User: A tryptophan near the C-terminus marks this site on the target, a GNAT family acetyltransferase. How do substitutions in a 68-residue minibinder fare against it?

Target: MYTDKDLTIRPVTEEDLYALWTLTYKEEAPEWKQWDAPYYEHKTLSFDDYLKEKEKRIGQDDFWIIEVEGKVIGSVSYYWEHKPSQWLEMGIAIYDSGYWSGGYGTRALRLWITHLFNTLPLVRVGFTTWSGNQRMMKVGEKLGMTLEARLRKCRYYNGKYYDSIRMGLLREEWSRHVL

Starting binder: MIKLSDVKEIKVQVVEAGDYYLVMVLYRLRSPDGDDDDTIHVVAAEFPNDGGDEWRRKALAWIAEVFQ

The predicted pose of the binder on its target:
Amino acid sequence: MYTDKDLTIRPVTEEDLYALWTLTYKEEAPEWKQWDAPYYEHKTLSFDDYLKEKEKRIGQDDFWIIEVEGKVIGSVSYYWEHKPSQWLEMGIAIYDSGYWSGGYGTRALRLWITHLFNTLPLVRVGFTTWSGNQRMMKVGEKLGMTLEARLRKCRYYNGKYYDSIRMGLLREEWSRHVL
Amino acid sequence: MIKLSDVKEIKVQVVEAGDYYLVMVLYRLRSPDGDDDDTIHVVAAEFPNDGGDEWRRKALAWIAEVFQ
Repeated sequence: MYTDKDLTIRPVTEEDLYALWTLTYKEEAPEWKQWDAPYYEHKTLSFDDYLKEKEKRIGQDDFWIIEVEGKVIGSVSYYWEHKPSQWLEMGIAIYDSGYWSGGYGTRALRLWITHLFNTLPLVRVGFTTWSGNQRMMKVGEKLGMTLEARLRKCRYYNGKYYDSIRMGLLREEWSRHVL
Repeated sequence: MIKLSDVKEIKVQVVEAGDYYLVMVLYRLRSPDGDDDDTIHVVAAEFPNDGGDEWRRKALAWIAEVFQ
């Protein structure tokens, strides 16, 4: 796991499941969903239904929690866009709105990038966001990521069209400078 | 303040982010009981990108302040 002062990223344990469920699948309209692909439907689950798949959540390499001073506040993740090409897409969500300011997203994502490059033979990392999420675009900028694509007006939400945004970072860019 | 005698290894990661360099010091602590504790501790600071090497000197000075 990785620790930066009050912030830790680590694999999910069984003890995390209730907090994770409460922050994600318990409510129909959690506040964080308006920033995380809100043009897609949000699903709810009972806690019992959530637990039926606990083995797919605990100890996974592709989904870690973000914890501040012992409190679960969010997650970092990835999925393979195409594994034979070593092409993944990263995910990050800060579920607790009390942590949307103060740089927690940037701090968590830089630990996640560090972990992924150190443990997987990746040539790049990246994420997809949307033009309505200025915070996420700023996170990418603060980490030296490149705007790789802006797909115009492909995201419809609340009567308005937005763009899909792709940002990426090459391994050689991440390792370019030394002291 | 981190005791250097408690540290097993140190790595430095530098990221250029336009207006600044992000410098991360990654370190592991010696396991007192030999258990598999692979926790990576990170301290980080940002240094203005002035087009020269002043950020590097400031980063080295800052790293020296992190460890005793």

Reply: All structures and outcomes here are a model's predictions, plausible but unmeasured. That tryptophan, the target's Trp174, lies in a helix just before its tail. The binder's first strand runs along this region, while its third pairs with the target's N-terminus. Each design is compared with the template, the best so far.

User: What do Tyr21Met and Leu60Tyr do together?

Reply: Predicted binding is stronger, and this becomes the template. On the binder's helix, Tyr60 keeps leucine's contact with the target's terminal Leu179 and adds a hydrogen bond to its backbone. Met21, on the second strand, touches the target's His177 as tyrosine did. Neither can be credited alone.

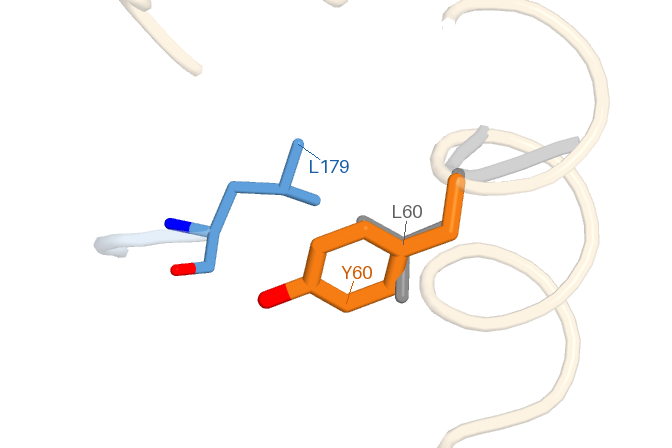
Leu60Tyr beside the target's Leu179, with the old side chain gray, the new one orange and target residues blue. Each close-up shows one of several predicted models, with close polar atoms joined by dashes; the text counts only contacts that most of the models share.

User: And Ile40Phe, on the third strand?

Reply: The model finds it less likely to bind. Both residues form backbone hydrogen bonds with the target's Met1 and Thr3 and rest against its Tyr2, so contacts don't explain the decline.

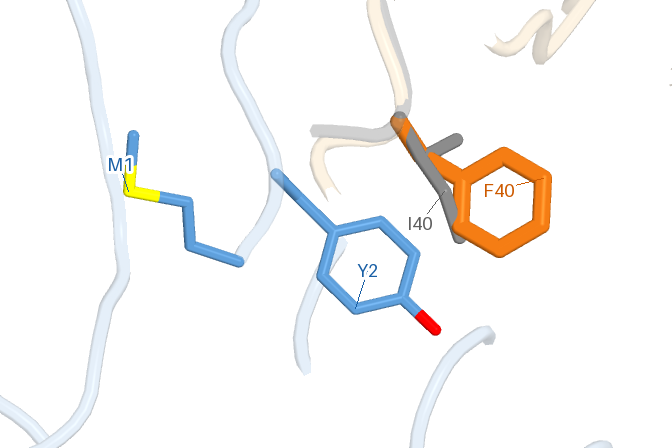
Ile40Phe with the target's Met1 and Tyr2.

User: What about Ala17Ile with Tyr60Leu?

Reply: Predicted binding is about the same, so the template stays. On the first strand, Ile17 presses against the target's Lys142, Leu143 and Gly144, which alanine only grazed, while Leu60 gives up the hydrogen bond to its Leu179. The effects may cancel, or both may be small.

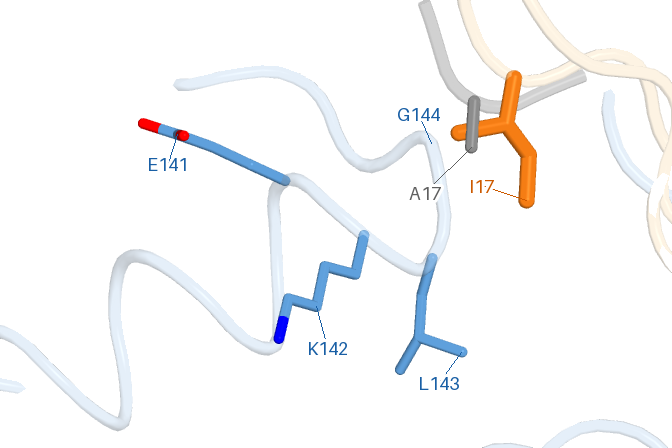
Ala17Ile near the target's Glu141 through Gly144.

User: Gln13Asn with Met21Gln?

Reply: This pair weakens predicted binding. On the first strand, Gln13 lay against the target's Trp174 and hydrogen-bonded to it. The shorter asparagine loses that hold and touches its Ser175 instead. Polar Gln21 hardly reaches the target's His177, so either loss could matter.

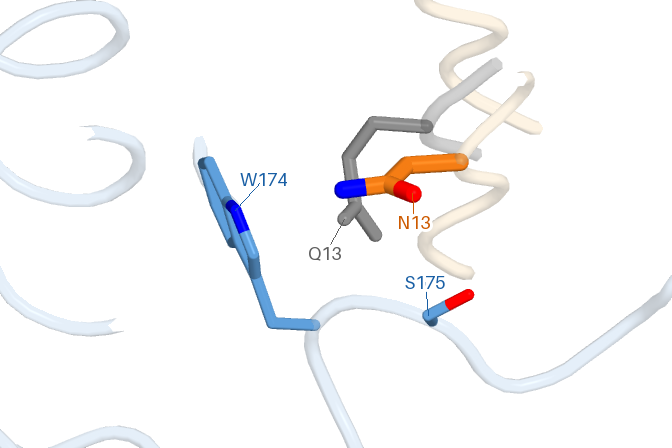
Gln13Asn with the target's Trp174 and Ser175.

User: What happens with Val15Trp, on the first strand?

Reply: The design is more likely to bind, by the model, and becomes the template. Valine touched only the target's Trp174. Tryptophan also reaches its Arg110, Ile113, Leu143 and Leu169, and hydrogen-bonds to the Leu143 backbone. The large ring probably fills a mostly hydrophobic pocket, with its NH supplying a polar anchor.

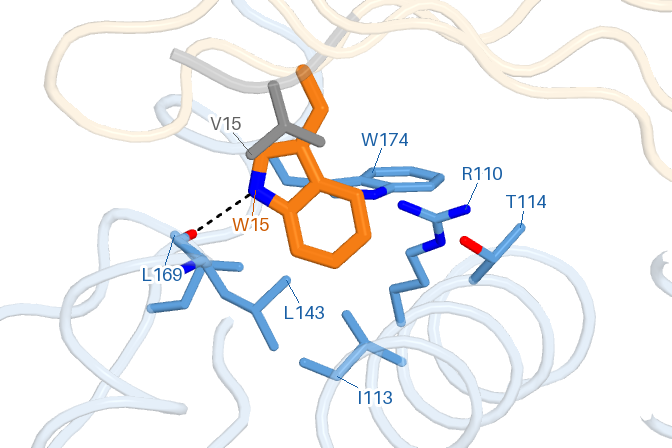
Val15Trp among the target's Arg110, Ile113, Leu143, Leu169 and Trp174.

User: And Tyr60Leu alone?

Reply: Predicted binding holds roughly steady, and the template keeps tyrosine. Leucine still lies against the target's Leu179, and the binder's Arg56 now does too. The lost hydrogen bond seems dispensable here.

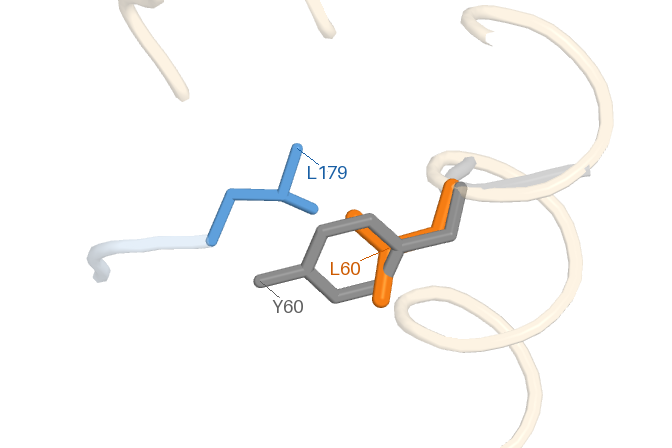
Tyr60Leu beside the target's Leu179.

User: How does Glu16Asp fare?

Reply: It is about as likely to bind, by the model, so Glu16 stays. The shorter acid keeps this first-strand position's salt bridge to the target's Arg176 and contact with its His177, but loses the hydrogen bond to that histidine. Charge may matter more than length.

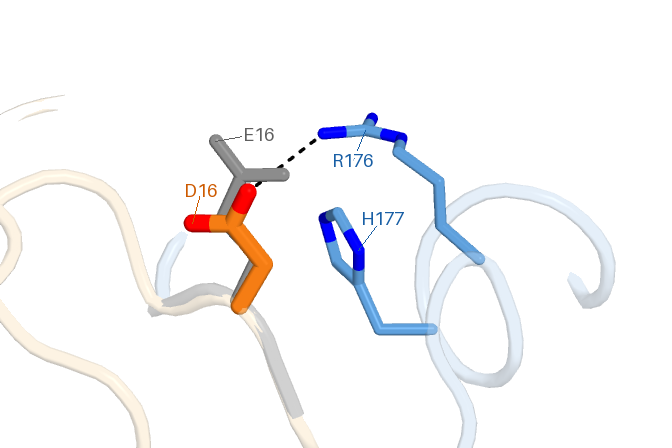
Glu16Asp with the target's Arg176 and His177.

User: Trp15Glu with Val42Lys?

Reply: Predicted binding is far weaker, and the model cannot place the binder reliably, so the new contacts are unknown. Trp15 occupied the pocket, while third-strand Val42 paired with the target's Thr3 and touched its Leu111. Burying a charge at either spot is probably costly.

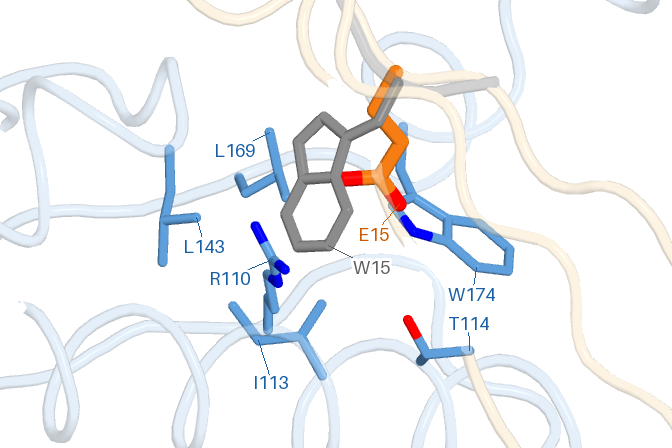
Trp15Glu laid onto the template's pose, near the target's Ile113, Leu143, Leu169 and Trp174.

User: What about Gln13Glu with Arg56Tyr?

Reply: The model rates this much less likely to bind. Glu13 stays against the target's Trp174 but hydrogen-bonds to its Asn118 instead of the Trp174 backbone. On the binder's helix, Tyr56 touches the target's Val178 and Leu179 but loses arginine's hydrogen bond to the Val178 backbone. Both substitutions remove side-chain donors suited to backbone carbonyls, which may explain the drop.

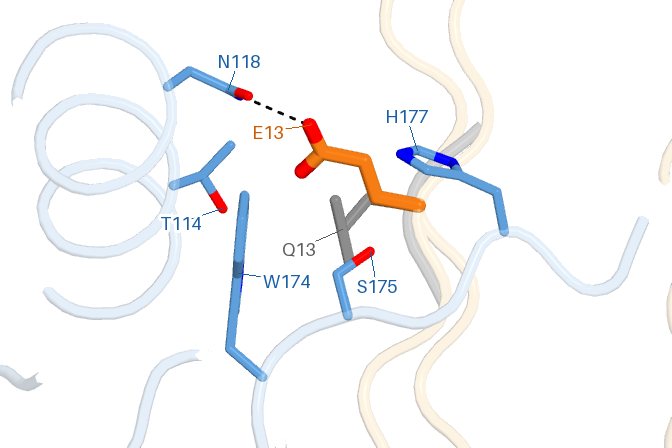
Gln13Glu with the target's Asn118, Trp174 and Ser175.

User: And Gln13His with Tyr20Asp?

Reply: Predicted binding strengthens, making this the template. His13 keeps glutamine's hydrogen bond to the backbone of the target's Trp174, adds another to that residue, and lies against both it and Ser175. At the binder's second-strand position 20, neither residue touches the target consistently. Contacts point to histidine, though its effect isn't isolated.

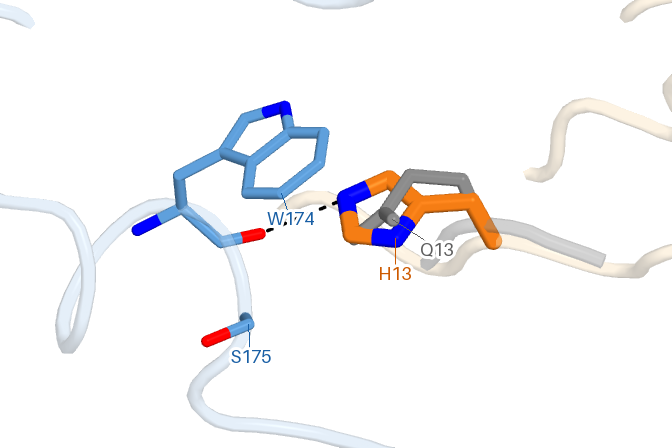
Gln13His with the target's Trp174 and Ser175.

User: Met21Tyr with Leu22Asn?

Reply: Binding is predicted to be weaker. Tyr21 meets the target's His177 as methionine did, but Asn22 loses leucine's contact with its Arg110. Arginine's long hydrocarbon stem may prefer a nonpolar neighbor, although position 21 could contribute too.

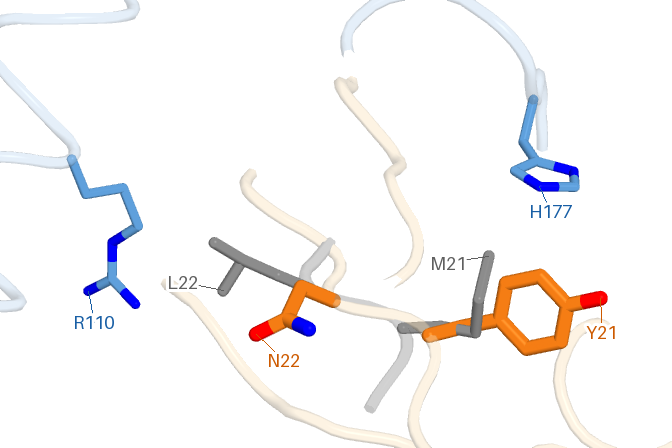
Met21Tyr and Leu22Asn with the target's Arg110 and His177.

User: What do Met24Tyr and Asp38Phe do?

Reply: They make the design far less likely to bind, by the model. On the second strand, Tyr24 leans on the target's Arg110, which methionine only brushed. Loop position 38 skims the target's Met1 either way. The binder's Trp15 loses its hydrogen bond to the target's Leu143, so added bulk may disturb the pocket.

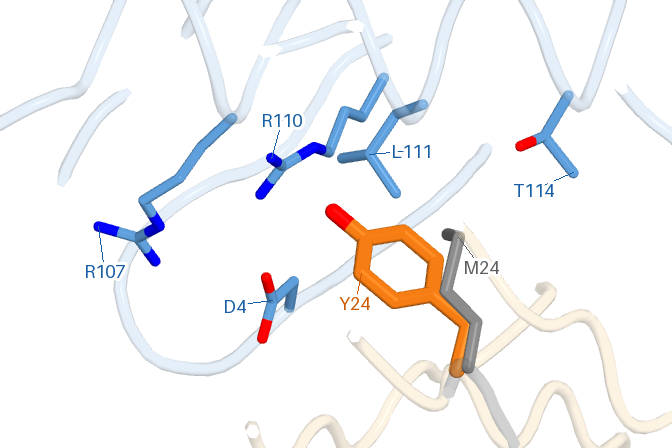
Met24Tyr near the target's Arg110, Leu111 and Thr114.

User: Trp15Met with Arg56Tyr?

Reply: Predicted binding falls sharply. Met15 only grazes the target's Leu143 and Trp174, giving up tryptophan's broad contact and hydrogen bond. Tyr56 touches the target's Leu179 but again loses the bond to its Val178. Both plausibly contribute.

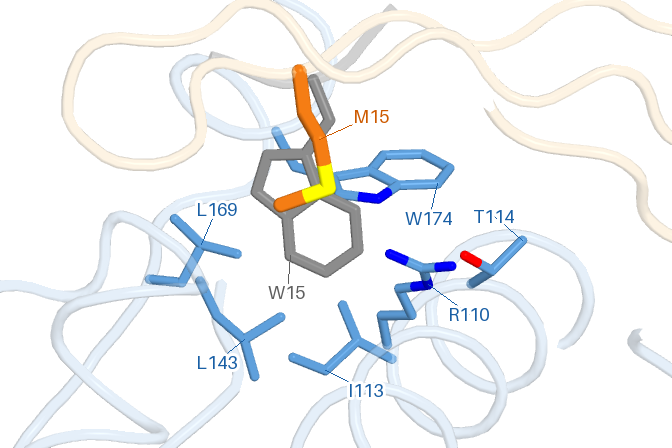
Trp15Met among the target's Ile113, Leu143, Leu169 and Trp174.

User: And Trp15Leu with Gly18Glu?

Reply: By the model, this is less likely to bind. Leu15 still touches the target's Leu143, Leu169 and Trp174, but misses its Arg110 and Ile113 and has no side-chain hydrogen-bond donor. It probably underfills the pocket. Glu18 also loses glycine's faint contact with the target and may strain the binder's loop.

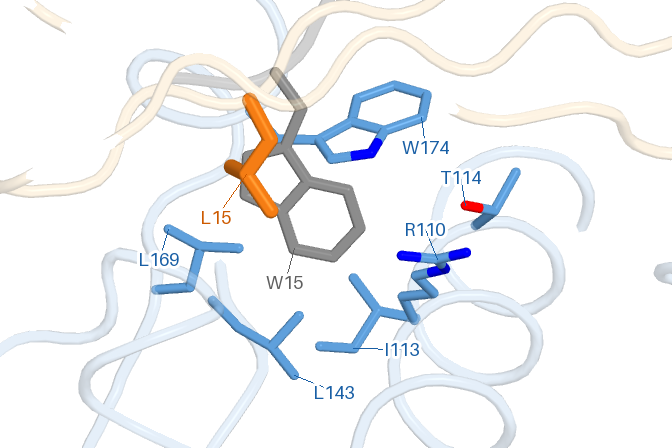
Trp15Leu among the target's Arg110, Ile113, Leu143, Leu169 and Trp174.

User: How about Leu22Trp with Leu26Asn?

Reply: Predicted binding is much weaker. Trp22 keeps leucine's contact with the target's Arg110 and adds its Lys142 and Leu143. Further along the second strand, Leu26 brushed the target's Tyr2, Thr114 and Asn118, while asparagine brushes only Thr114. These contacts don't explain so large a fall; crowding or a destabilized binder sheet might.

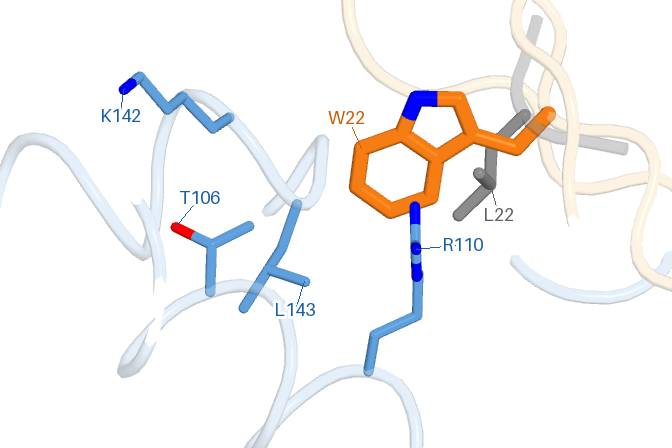
Leu22Trp near the target's Arg110, Lys142 and Leu143.

User: Which design comes out best?

Reply: The template carrying Gln13His, Val15Trp, Tyr20Asp, Tyr21Met and Leu60Tyr. It is far more likely to bind than the start, by the model, and its interface is predicted with confidence.

Final binder: MIKLSDVKEIKVHVWEAGDDMLVMVLYRLRSPDGDDDDTIHVVAAEFPNDGGDEWRRKAYAWIAEVFQ

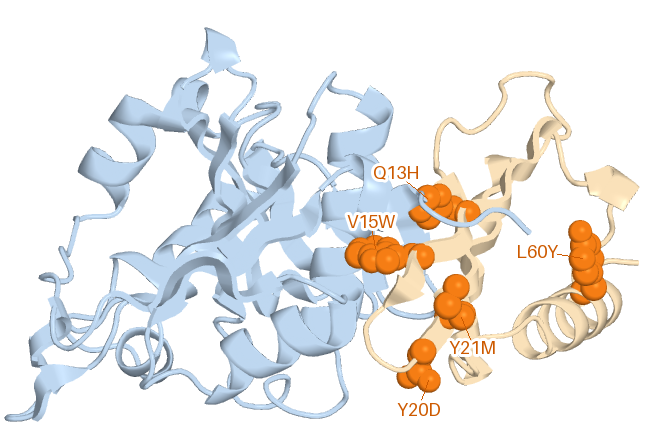
The final complex, with the target pale blue, the binder pale orange and side chains that differ from the start as orange spheres.

User: What does this target want from a binder?

Reply: Above all, the predictions favor tryptophan at binder position 15, filling the pocket beside the target's Trp174 and hydrogen-bonding to its Leu143 backbone. They favor histidine at binder position 13, able to both lie against that Trp174 and hydrogen-bond to it, and either acid at 16, facing the target's Arg176.

Along the target's tail, the favored design has Met21 against His177 and Arg56 bonded to the Val178 backbone, while tyrosine or leucine at binder position 60 can cover Leu179. The binder's Ile40 and Val42 pair with the target's N-terminal backbone, and its Leu22 supplies a medium-sized nonpolar partner for the target's Arg110.

The predictions disfavor phenylalanine at binder position 40. With less certainty, because these substitutions came in pairs, they argue against smaller residues at 15, charge at 15 or 42, asparagine or glutamate at 13, asparagine at 22, and aromatic bulk at 22, 24 or 56. Extra contact alone does not ensure stronger predicted binding.